Q: What are the two sequences?

A: The target is an acid sugar phosphatase, possibly just one domain of it: MKDYRLFLIDLDGTIYRGKDTIESGVRFVKRLDEAGLDYLFLTNNTTRTPQMVADKLAGHGVKTDVSKIYTPSMATASYILEKEAKRPIGVYIIGQIGLWKEILDRPEFYYDEENPDYVIVGMDTDLTYHKLMVATRCIHRGAVFIGTNSDQNLPVGKELRPGNGSICAALEVASGQKPLFIGKPEAIIVNRALDLAGVKAEEALIVGDNYPTDIMAGINSGVDTLLTLTGVTQKADLAGLTPPTYLVNDLDEFSL

The starting design is a 64-residue minibinder: DEERRRRRRRRLLKTLRSLREYYFQQFERARTSGDDDDDDDDFDETNFEFMFELFLKILKRLLE

A model of the two together, with the target as the first chain:
């Protein structure tokens, strides 16, 4: 193994699948802890707070805390704070508590349904026509349109429900403006995580199960990639694609 | 000055009102839903606790 300083580790399909635990993923995190190697859990989820994510990981046997969790909500806040010089910053939010709290906990932001600087769109299972109408109006008035992630679907058991990408697509059609996406596979979330950790791209390894999101996030940001076949991507899906830096059947196969 | 404090106060009050409405939307959903028991549908009392925590944080800023 190359000498990595930071592991960016996906959750769904890597550490757990719903209520089921992926034991090789749990053991991998334990091996990182034992080796004194640094890591962040890098998820596309914005419905949970970092504490909720840490609690879910604890339920699967991963002892952790909020300092190890990195979400598109955090990356969105970080991105805006770096790019936007204006203070205070007005925002309109479509999303759930994980997004609301992450943005509005910061005193630089305030909520504005009339003329915000940004419309931030994350997964919202209580989406309404009214919310779409307000977001569309704000974008027409000049607000920057941000989507926390582009995931097409939200898997719930065996069902595929609309994901945040679907909500953003409706707003793109209505507003005539394309969203800036933050989450995987975009480089933005990776770059914000690297900056937080004080680590260069060549010093990090992305670990995940999903080629279109996890592996492409690494490719797009110049970070090495470790694909584990414990989740969404199957070996046959890799035909014709840029290979990941490492490929394993499960994370027990990856030596630190 | 006093005008900047008034604008700041107005912004914080609007934020609190919007958060309250988000809270009631979530509360009404929890009260009337046939719970479908999905693993990513983690709507529970913890969610309300975080909403309340956020509300209190913004309220503290208003009182400063």
């Amino acid at each position: 193994m190359k000498d990595y300083r930071l592991f960016l580790i996906d959750l769904d399909g890597t550490i757990y699948r719903g209520k089921d635990t992926i034991e090789s993923g749990v053991r991998f995190v334990k091996r990182l802890d034992e080796a004194g190697l640094d890591y962040l859990f890098l998820t596309n989820n914005t419905t949970r707070t970092p504490q909720m994510v840490a609690d879910k990981l604890a339920g699967h046997g991963v002892k952790t805390d909020v300092s190890k969790i990195y979400t598109p909500s955090m990356a969105t806040a970080s991105y805006i704070l770096e790019k936007e010089a204006k203070r205070p910053i007005g925002v309109y939010i479509i999303g759930q508590i994980g997004l609301w709290k992450e943005i509005l906990d910061r005193p630089e932001f305030y909520y504005d349904e009339e003329n915000p600087d940004y419309v931030i769109v994350g997964m919202d299972t209580d989406l309404t026509y009214h919310k779409l109408m307000v977001a569309t109006r704000c974008i027409h008035r000049g607000a920057v349109f941000i989507g926390t992630n582009s995931d097409q679907n939200l898997p719930v058991g065996k069902e595929l429900r609309p994901g945040n990408g679907s909500i953003c697509a409706a707003l793109e059609v209505a507003s005539g403006q394309k969203p800036l996406f933050i989450g995987k596979p975009e480089a933005i979330i990776v770059n914000r995580a690297l900056d937080l950790a004080g680590v260069k791209a060549e010093e990090a390894l992305i670990v995940g199960d999903n080629y279109p999101t996890d592996i492409m996030a690494g490719i797009n940001s110049g970070v090495d990639t470790l694909l584990t076949l414990t989740g969404v991507t199957q070996k046959a899906d890799l035909a014709g694609l840029t290979p990941p830096t490492y490929l394993v059947n499960d994370l027990d196969e990856f030596s630190l | 000055d006093e005008e900047r404090r008034r604008r700041r106060r107005r912004r914080l009050l609007k934020t609190l009102r919007s958060l309250r409405e988000y809270y009631f939307q979530q509360f009404e959903r929890a009260r009337t839903s046939g719970d479908d028991d999905d693993d990513d549908d983690d709507f529970d009392e913890t969610n309300f606790e975080f909403m309340f925590e956020l509300f209190l944080k913004i309220l503290k800023r208003l009182l400063e």

Q: Where does the binder sit?

A: Its two helices lie across the target's M52, I97, W100, L104 and Y111, flanked by charged residues such as K101, D105 and D126. The acidic loop joining them reaches the target's R48 and R161. Every structure and binding effect described here comes from computation, not experiment.

Q: What is your best estimate for the binder substitutions S18->E, R29->H and D40->S: do they strengthen, weaken or preserve binding?

A: They weaken it, by this estimate. In helix 1, S18 hydrogen-bonds to the target's E113, whereas glutamate puts like charges together. H29 loses the arginine's salt bridge to the target's D126. Either could contribute, while loop residue D40 has little contact to lose. The starting design remains the current lead.

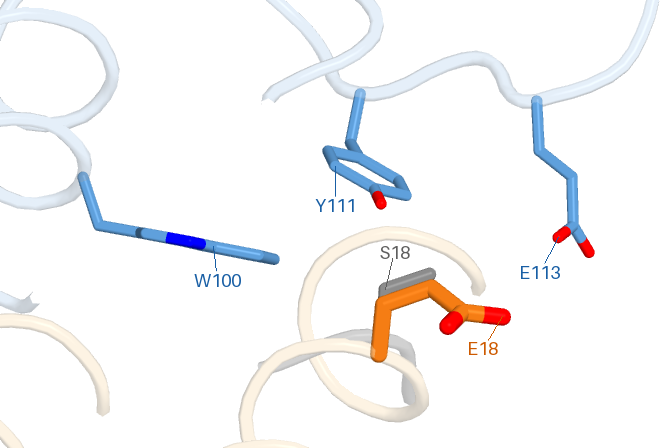
S18->E near the target's W100, Y111 and E113, with the old side chain gray, the new one orange and target residues blue. Here and below, any dashes link polar atoms that lie close in one sampled model; a bond that most other predictions lack is treated as absent in the text.

Q: Consider R11->W with K57->H. Does the pair raise, lower or preserve binding?

A: It lowers predicted binding sharply. In the lead, R11 rests against the target's P88 and Y110, and K57 in helix 2 against its D105. The mutant cannot be placed reliably, so its contacts offer no explanation.

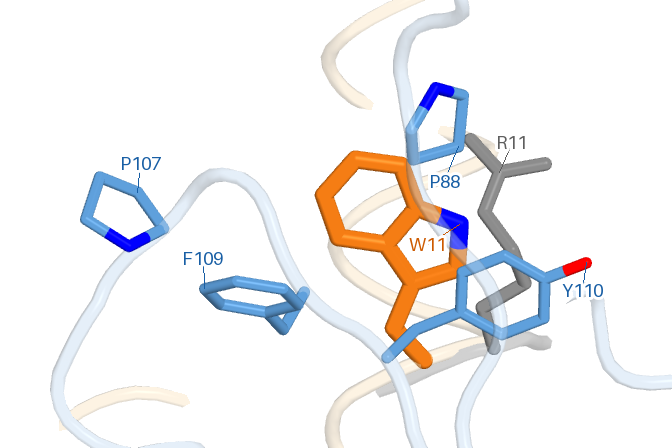
R11->W with the target's P88, P107, F109 and Y110.

Q: Which better describes the Q25->Y, E53->Y, R61->Y mutant: a stronger binder than the current lead, or a weaker one?

A: A much weaker one, as modelled. In the lead, Q25 hydrogen-bonds to the target's D126 backbone and K131, E53 pairs with its K101, and R61 bonds to its L104 and D105 backbone. Bulky rings may suit these polar roles poorly, but the mutant's placement is too uncertain to tell.

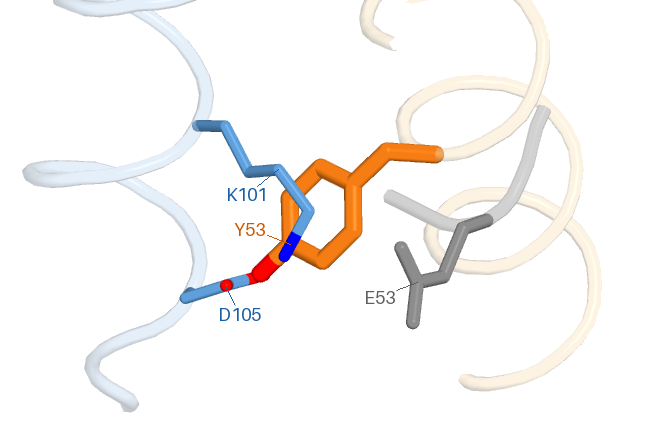
E53->Y, with the mutant laid onto the earlier design's pose, beside the target's K101 and D105.

Q: Would N47->S with F50->H be considered affinity-maturing?

A: Yes, predicted affinity improves, and this becomes the current lead. In helix 2, H50 keeps the phenylalanine's contacts with the target's T49, M52, I97 and K101 and adds a hydrogen bond to T49. S47 only grazes M52, which the asparagine leans on, and binder S18 loses its bond to E113. A polar ring may suit this partly polar patch, though neither substitution is tested alone.

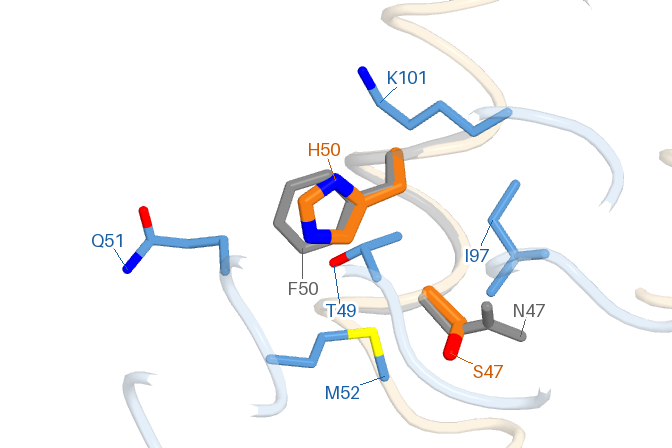
F50->H and N47->S among the target's T49, Q51, M52, I97 and K101.

Q: Is the R61->K mutant a weaker or stronger partner for the target?

A: Far weaker, the prediction suggests. Near the end of helix 2, R61 hydrogen-bonds to the backbone of the target's L104 and D105 and lies against P107. Lysine loses those bonds and hardly reaches the surface. The charge is unchanged, so arginine's reach and broad hydrogen-bonding tip probably matter.

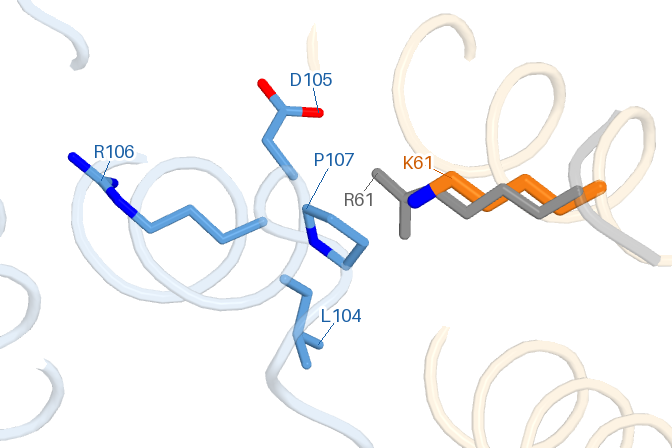
R61->K beside the target's L104, D105, R106 and P107.

Q: Is the S18->G mutant a stronger binder than the current lead?

A: Yes, it is predicted to be far stronger, and takes over as lead. Serine sits against the target's Y111, while glycine just brushes Y111 and W100. Elsewhere, binder F43 gains contact with the target's T47, R48 and M52, though R61 gives up its bond to L104. Glycine usually destabilizes helices, but removing the side chain may let this binder settle more favorably.

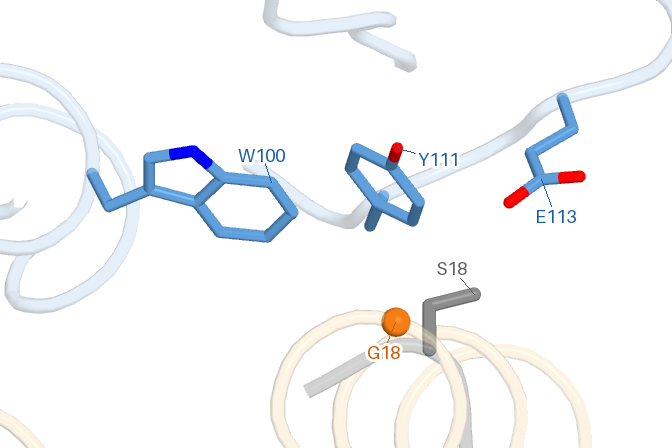
S18->G near the target's W100, Y111 and E113.

Q: By your best estimate, do D40->Q and E53->I strengthen, weaken or preserve binding?

A: They preserve it, by this estimate, so the lead stands. D40 now pairs with the target's R48, and E53 is only marginally near its K101. Neither replacement holds a contact. A new salt bridge from binder D39 to the target's K19 may compensate.

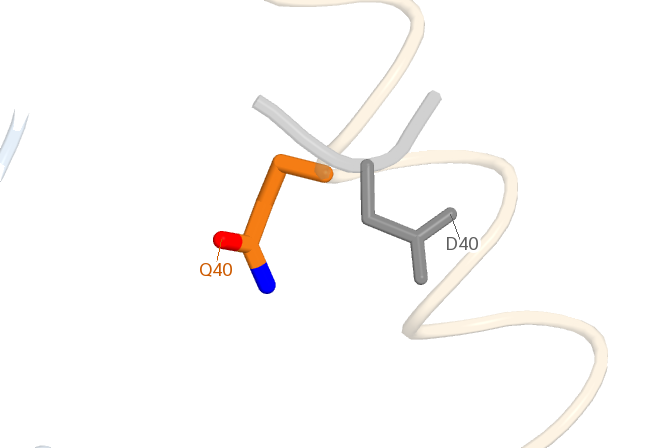
D40->Q, with the old binder laid onto the new pose and no target residue close enough to draw.

Q: Consider R11->S with E21->P. Does binding rise, fall or hold?

A: It falls, in the prediction. S11 keeps the target's Y110 but loses P88. P21 removes a like-charge encounter with the target's E113, yet proline tends to distort helices, which could explain why binder Q25, a turn away, loses its hydrogen bonds. The two effects cannot be separated.

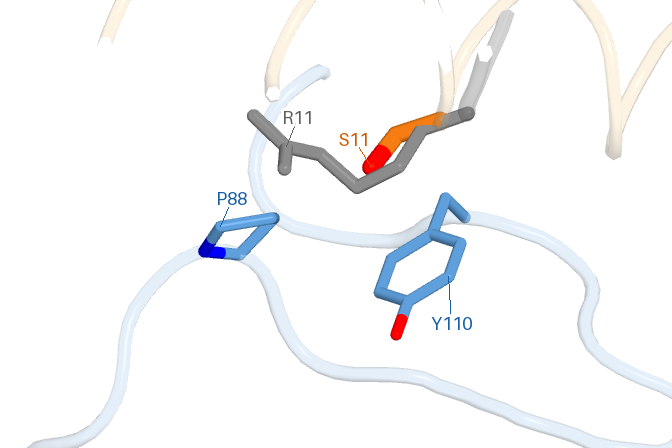
R11->S beside the target's P88 and Y110.

Q: Which better describes the L19->I mutant: stronger than the current lead, or weaker?

A: Neither; its predicted binding is equivalent, and L19 stays. Both side chains rest on the target's W100 from helix 1, which binder M51 also touches in the mutant. The indole apparently accepts either hydrophobic shape.

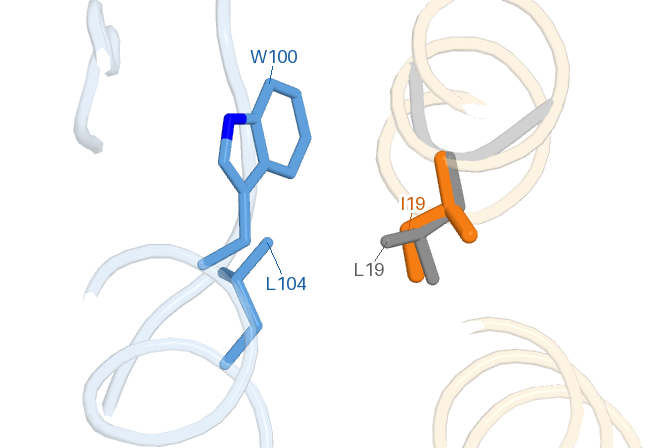
L19->I beside the target's W100 and L104.

Q: Would E21->L, D36->M and D37->E together mature affinity?

A: No, they erode predicted affinity. L21 removes the like charge near the target's E113, while the new loop residues lose the aspartates' faint contact with its R161. Binder D40 also loses its bridge to R48, and F43 leaves T47 and R48. The cost may come indirectly, through a rearranged loop.

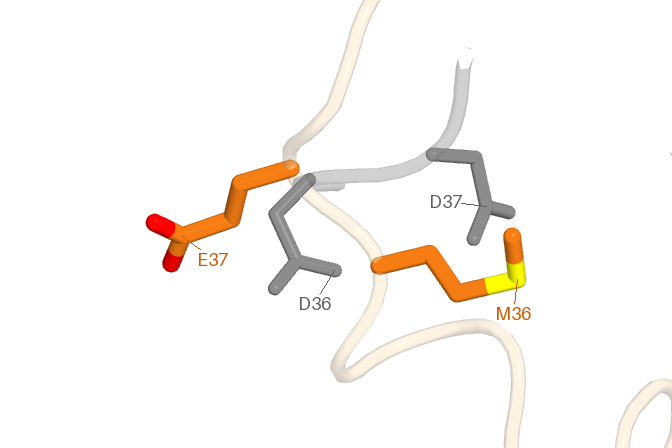
D37->E and D36->M, with the old binder laid onto the new pose and no target residue near enough to show.

Q: Is the Y22->F, Q25->R, F43->Y mutant a weaker or stronger partner?

A: Apparently neither, as computed, so the lead is unchanged. F22 keeps the tyrosine's contacts with the target's Q96, I97 and W100, without its hydrogen bond to the I97 backbone. R25 trades glutamine's hydrogen bonds for a salt bridge to D126, but brings positive charge near K131. Y43 shifts from the target's T47, R48 and M52 to I97. Gains and losses may cancel.

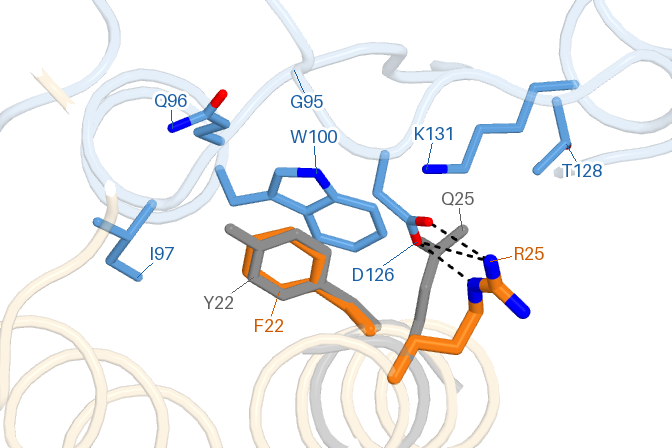
Y22->F and Q25->R with the target's G95, Q96, I97, W100, D126, T128 and K131.

Q: Is the K57->R mutant a stronger binder than the current lead?

A: No, it is predicted to be equivalent, and K57 stays. Both residues lie against the target's D105 and form a salt bridge with it, though arginine also approaches the positive K101. Either base seems to serve.

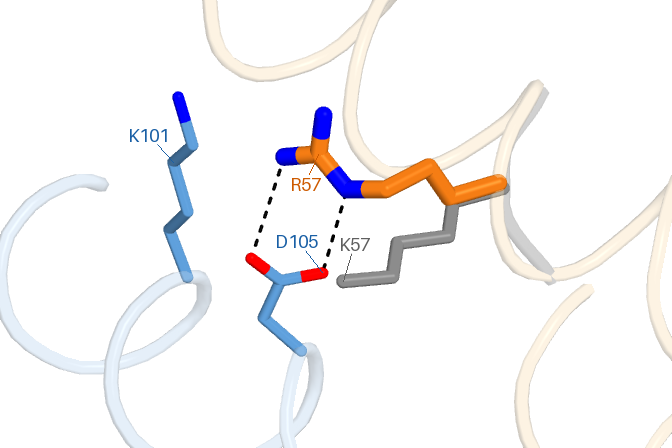
K57->R near the target's K101 and D105.

Q: What is your best estimate for D37->R with L54->F: stronger, weaker or preserved binding?

A: Much weaker, by this estimate. R37 loses the aspartate's slight contact with the target's V156 and R161. In helix 2, F54 meets the target's K101, L104 and D105 just as leucine does, but binder T15 loses contact with Y111, and F43 with T47. This pair alone cannot show which substitution is responsible.

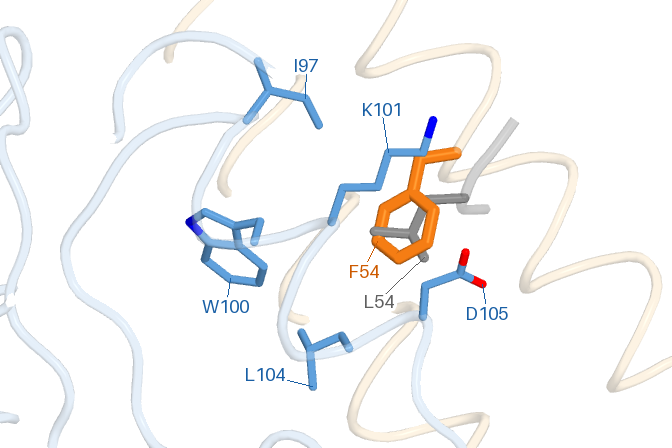
L54->F among the target's I97, W100, K101, L104 and D105.

Q: Consider L54->F alone. Does it raise, lower or preserve binding?

A: It lowers predicted binding steeply, so it needs no help from D37->R. The same T15 and F43 contacts disappear, along with binder K14's salt bridge to the target's D112, despite new bridges from D42 and R61. The larger ring probably pushes the binder out of its preferred fit.

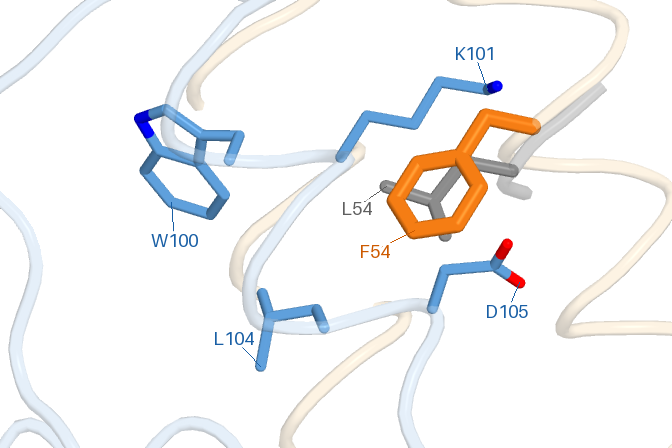
L54->F with the target's W100, K101, L104 and D105.

Q: Which better describes the R11->L, D41->P, F43->Y mutant: a stronger binder or a weaker one?

A: A weaker one, as modelled. L11 keeps the target's P88 and Y110. P41 exchanges a salt bridge with its K19 for a backbone hydrogen bond to R48 and contact with V156. Y43 has no lasting contact, and nearby binder residues T46 and S47 lose theirs. That suggests trouble where the loop enters helix 2.

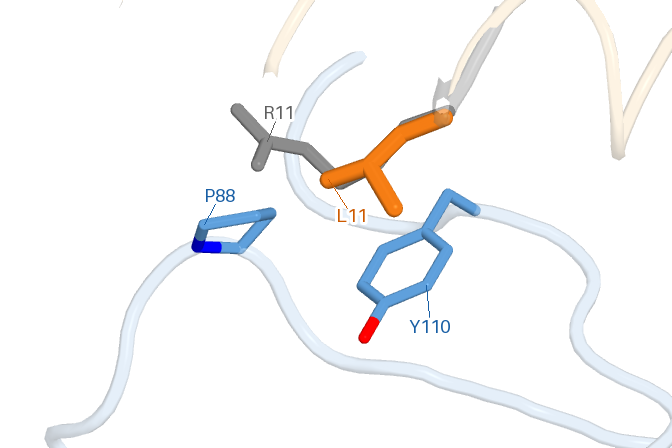
R11->L beside the target's P88 and Y110.

Q: Would Y22->F, E49->K and H50->Y count as affinity-maturing?

A: Yes, predicted affinity rises, making this the current lead. F22 again keeps its ring contacts without the hydrogen bond, and position 49 has no stable target contact before or after. Y50 loses histidine's bond to the target's T49 but covers the same T49, Q51, M52, I97 and K101. Binder D39 gains a bridge to R48. The larger ring may fill the patch better, but no substitution can take sole credit.

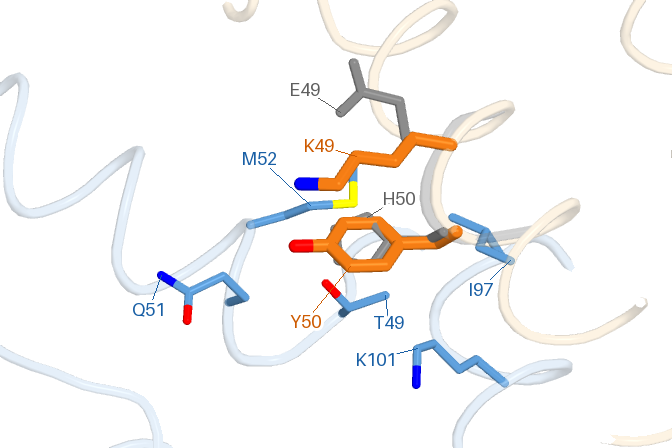
H50->Y and E49->K with the target's T49, Q51, M52, I97 and K101.

Q: Is the R29->Q, L54->Y mutant a weaker or stronger partner?

A: Far weaker, it appears from the prediction. Q29 swaps the salt bridge to the target's D126 for a hydrogen bond to T125. Y54 adds bonds to the target's L104 and D105 backbone, yet binder D39 and D41 lose their salt bridges and F43 leaves M52. This fits an aromatic being too bulky at 54, though Q29 may contribute.

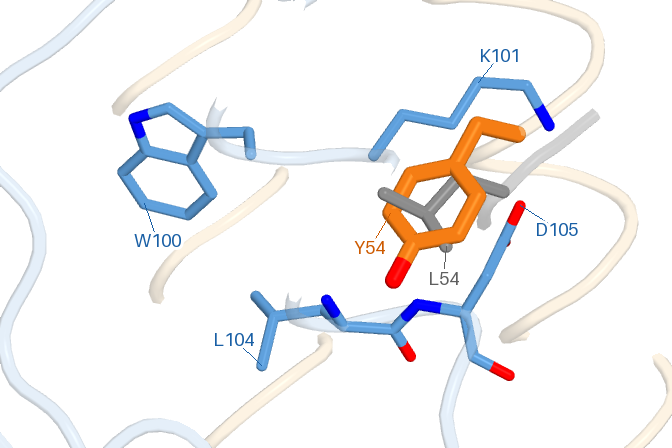
L54->Y beside the target's W100, K101, L104 and D105.

Q: Which design is best overall?

A: The one carrying S18->G, Y22->F, N47->S, E49->K and F50->Y. It is predicted to bind far better than the start, with a confidently modelled interface: DEERRRRRRRRLLKTLRGLREFYFQQFERARTSGDDDDDDDDFDETSFKYMFELFLKILKRLLE

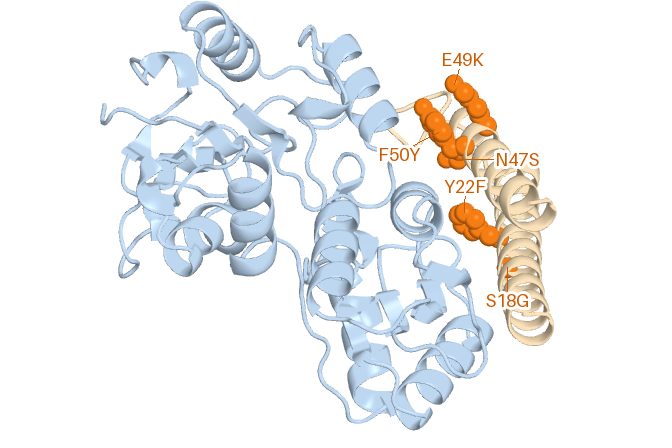
The final complex, with the target pale blue, the binder pale orange and side chains that differ from the start as orange spheres.

Q: What does this target want from a binder?

A: The predictions most clearly favor glycine at binder position 18, leucine at 54 against the target's K101, L104 and D105, and arginine at 61 for the D105 backbone. They accept leucine or isoleucine at 19 against W100, and lysine or arginine at 57 beside D105.

On less direct evidence, they favor aromatic rings at 22 and 50 around the target's I97, phenylalanine at 43 by M52, and arginine at 11 by Y110 and at 29 by D126. An acidic loop complements the target's K19, R48 and R161, although its individual bridges shift.

They disfavor lysine at 61 and aromatics at 54, and probably glutamate at 18 and proline within helix 1.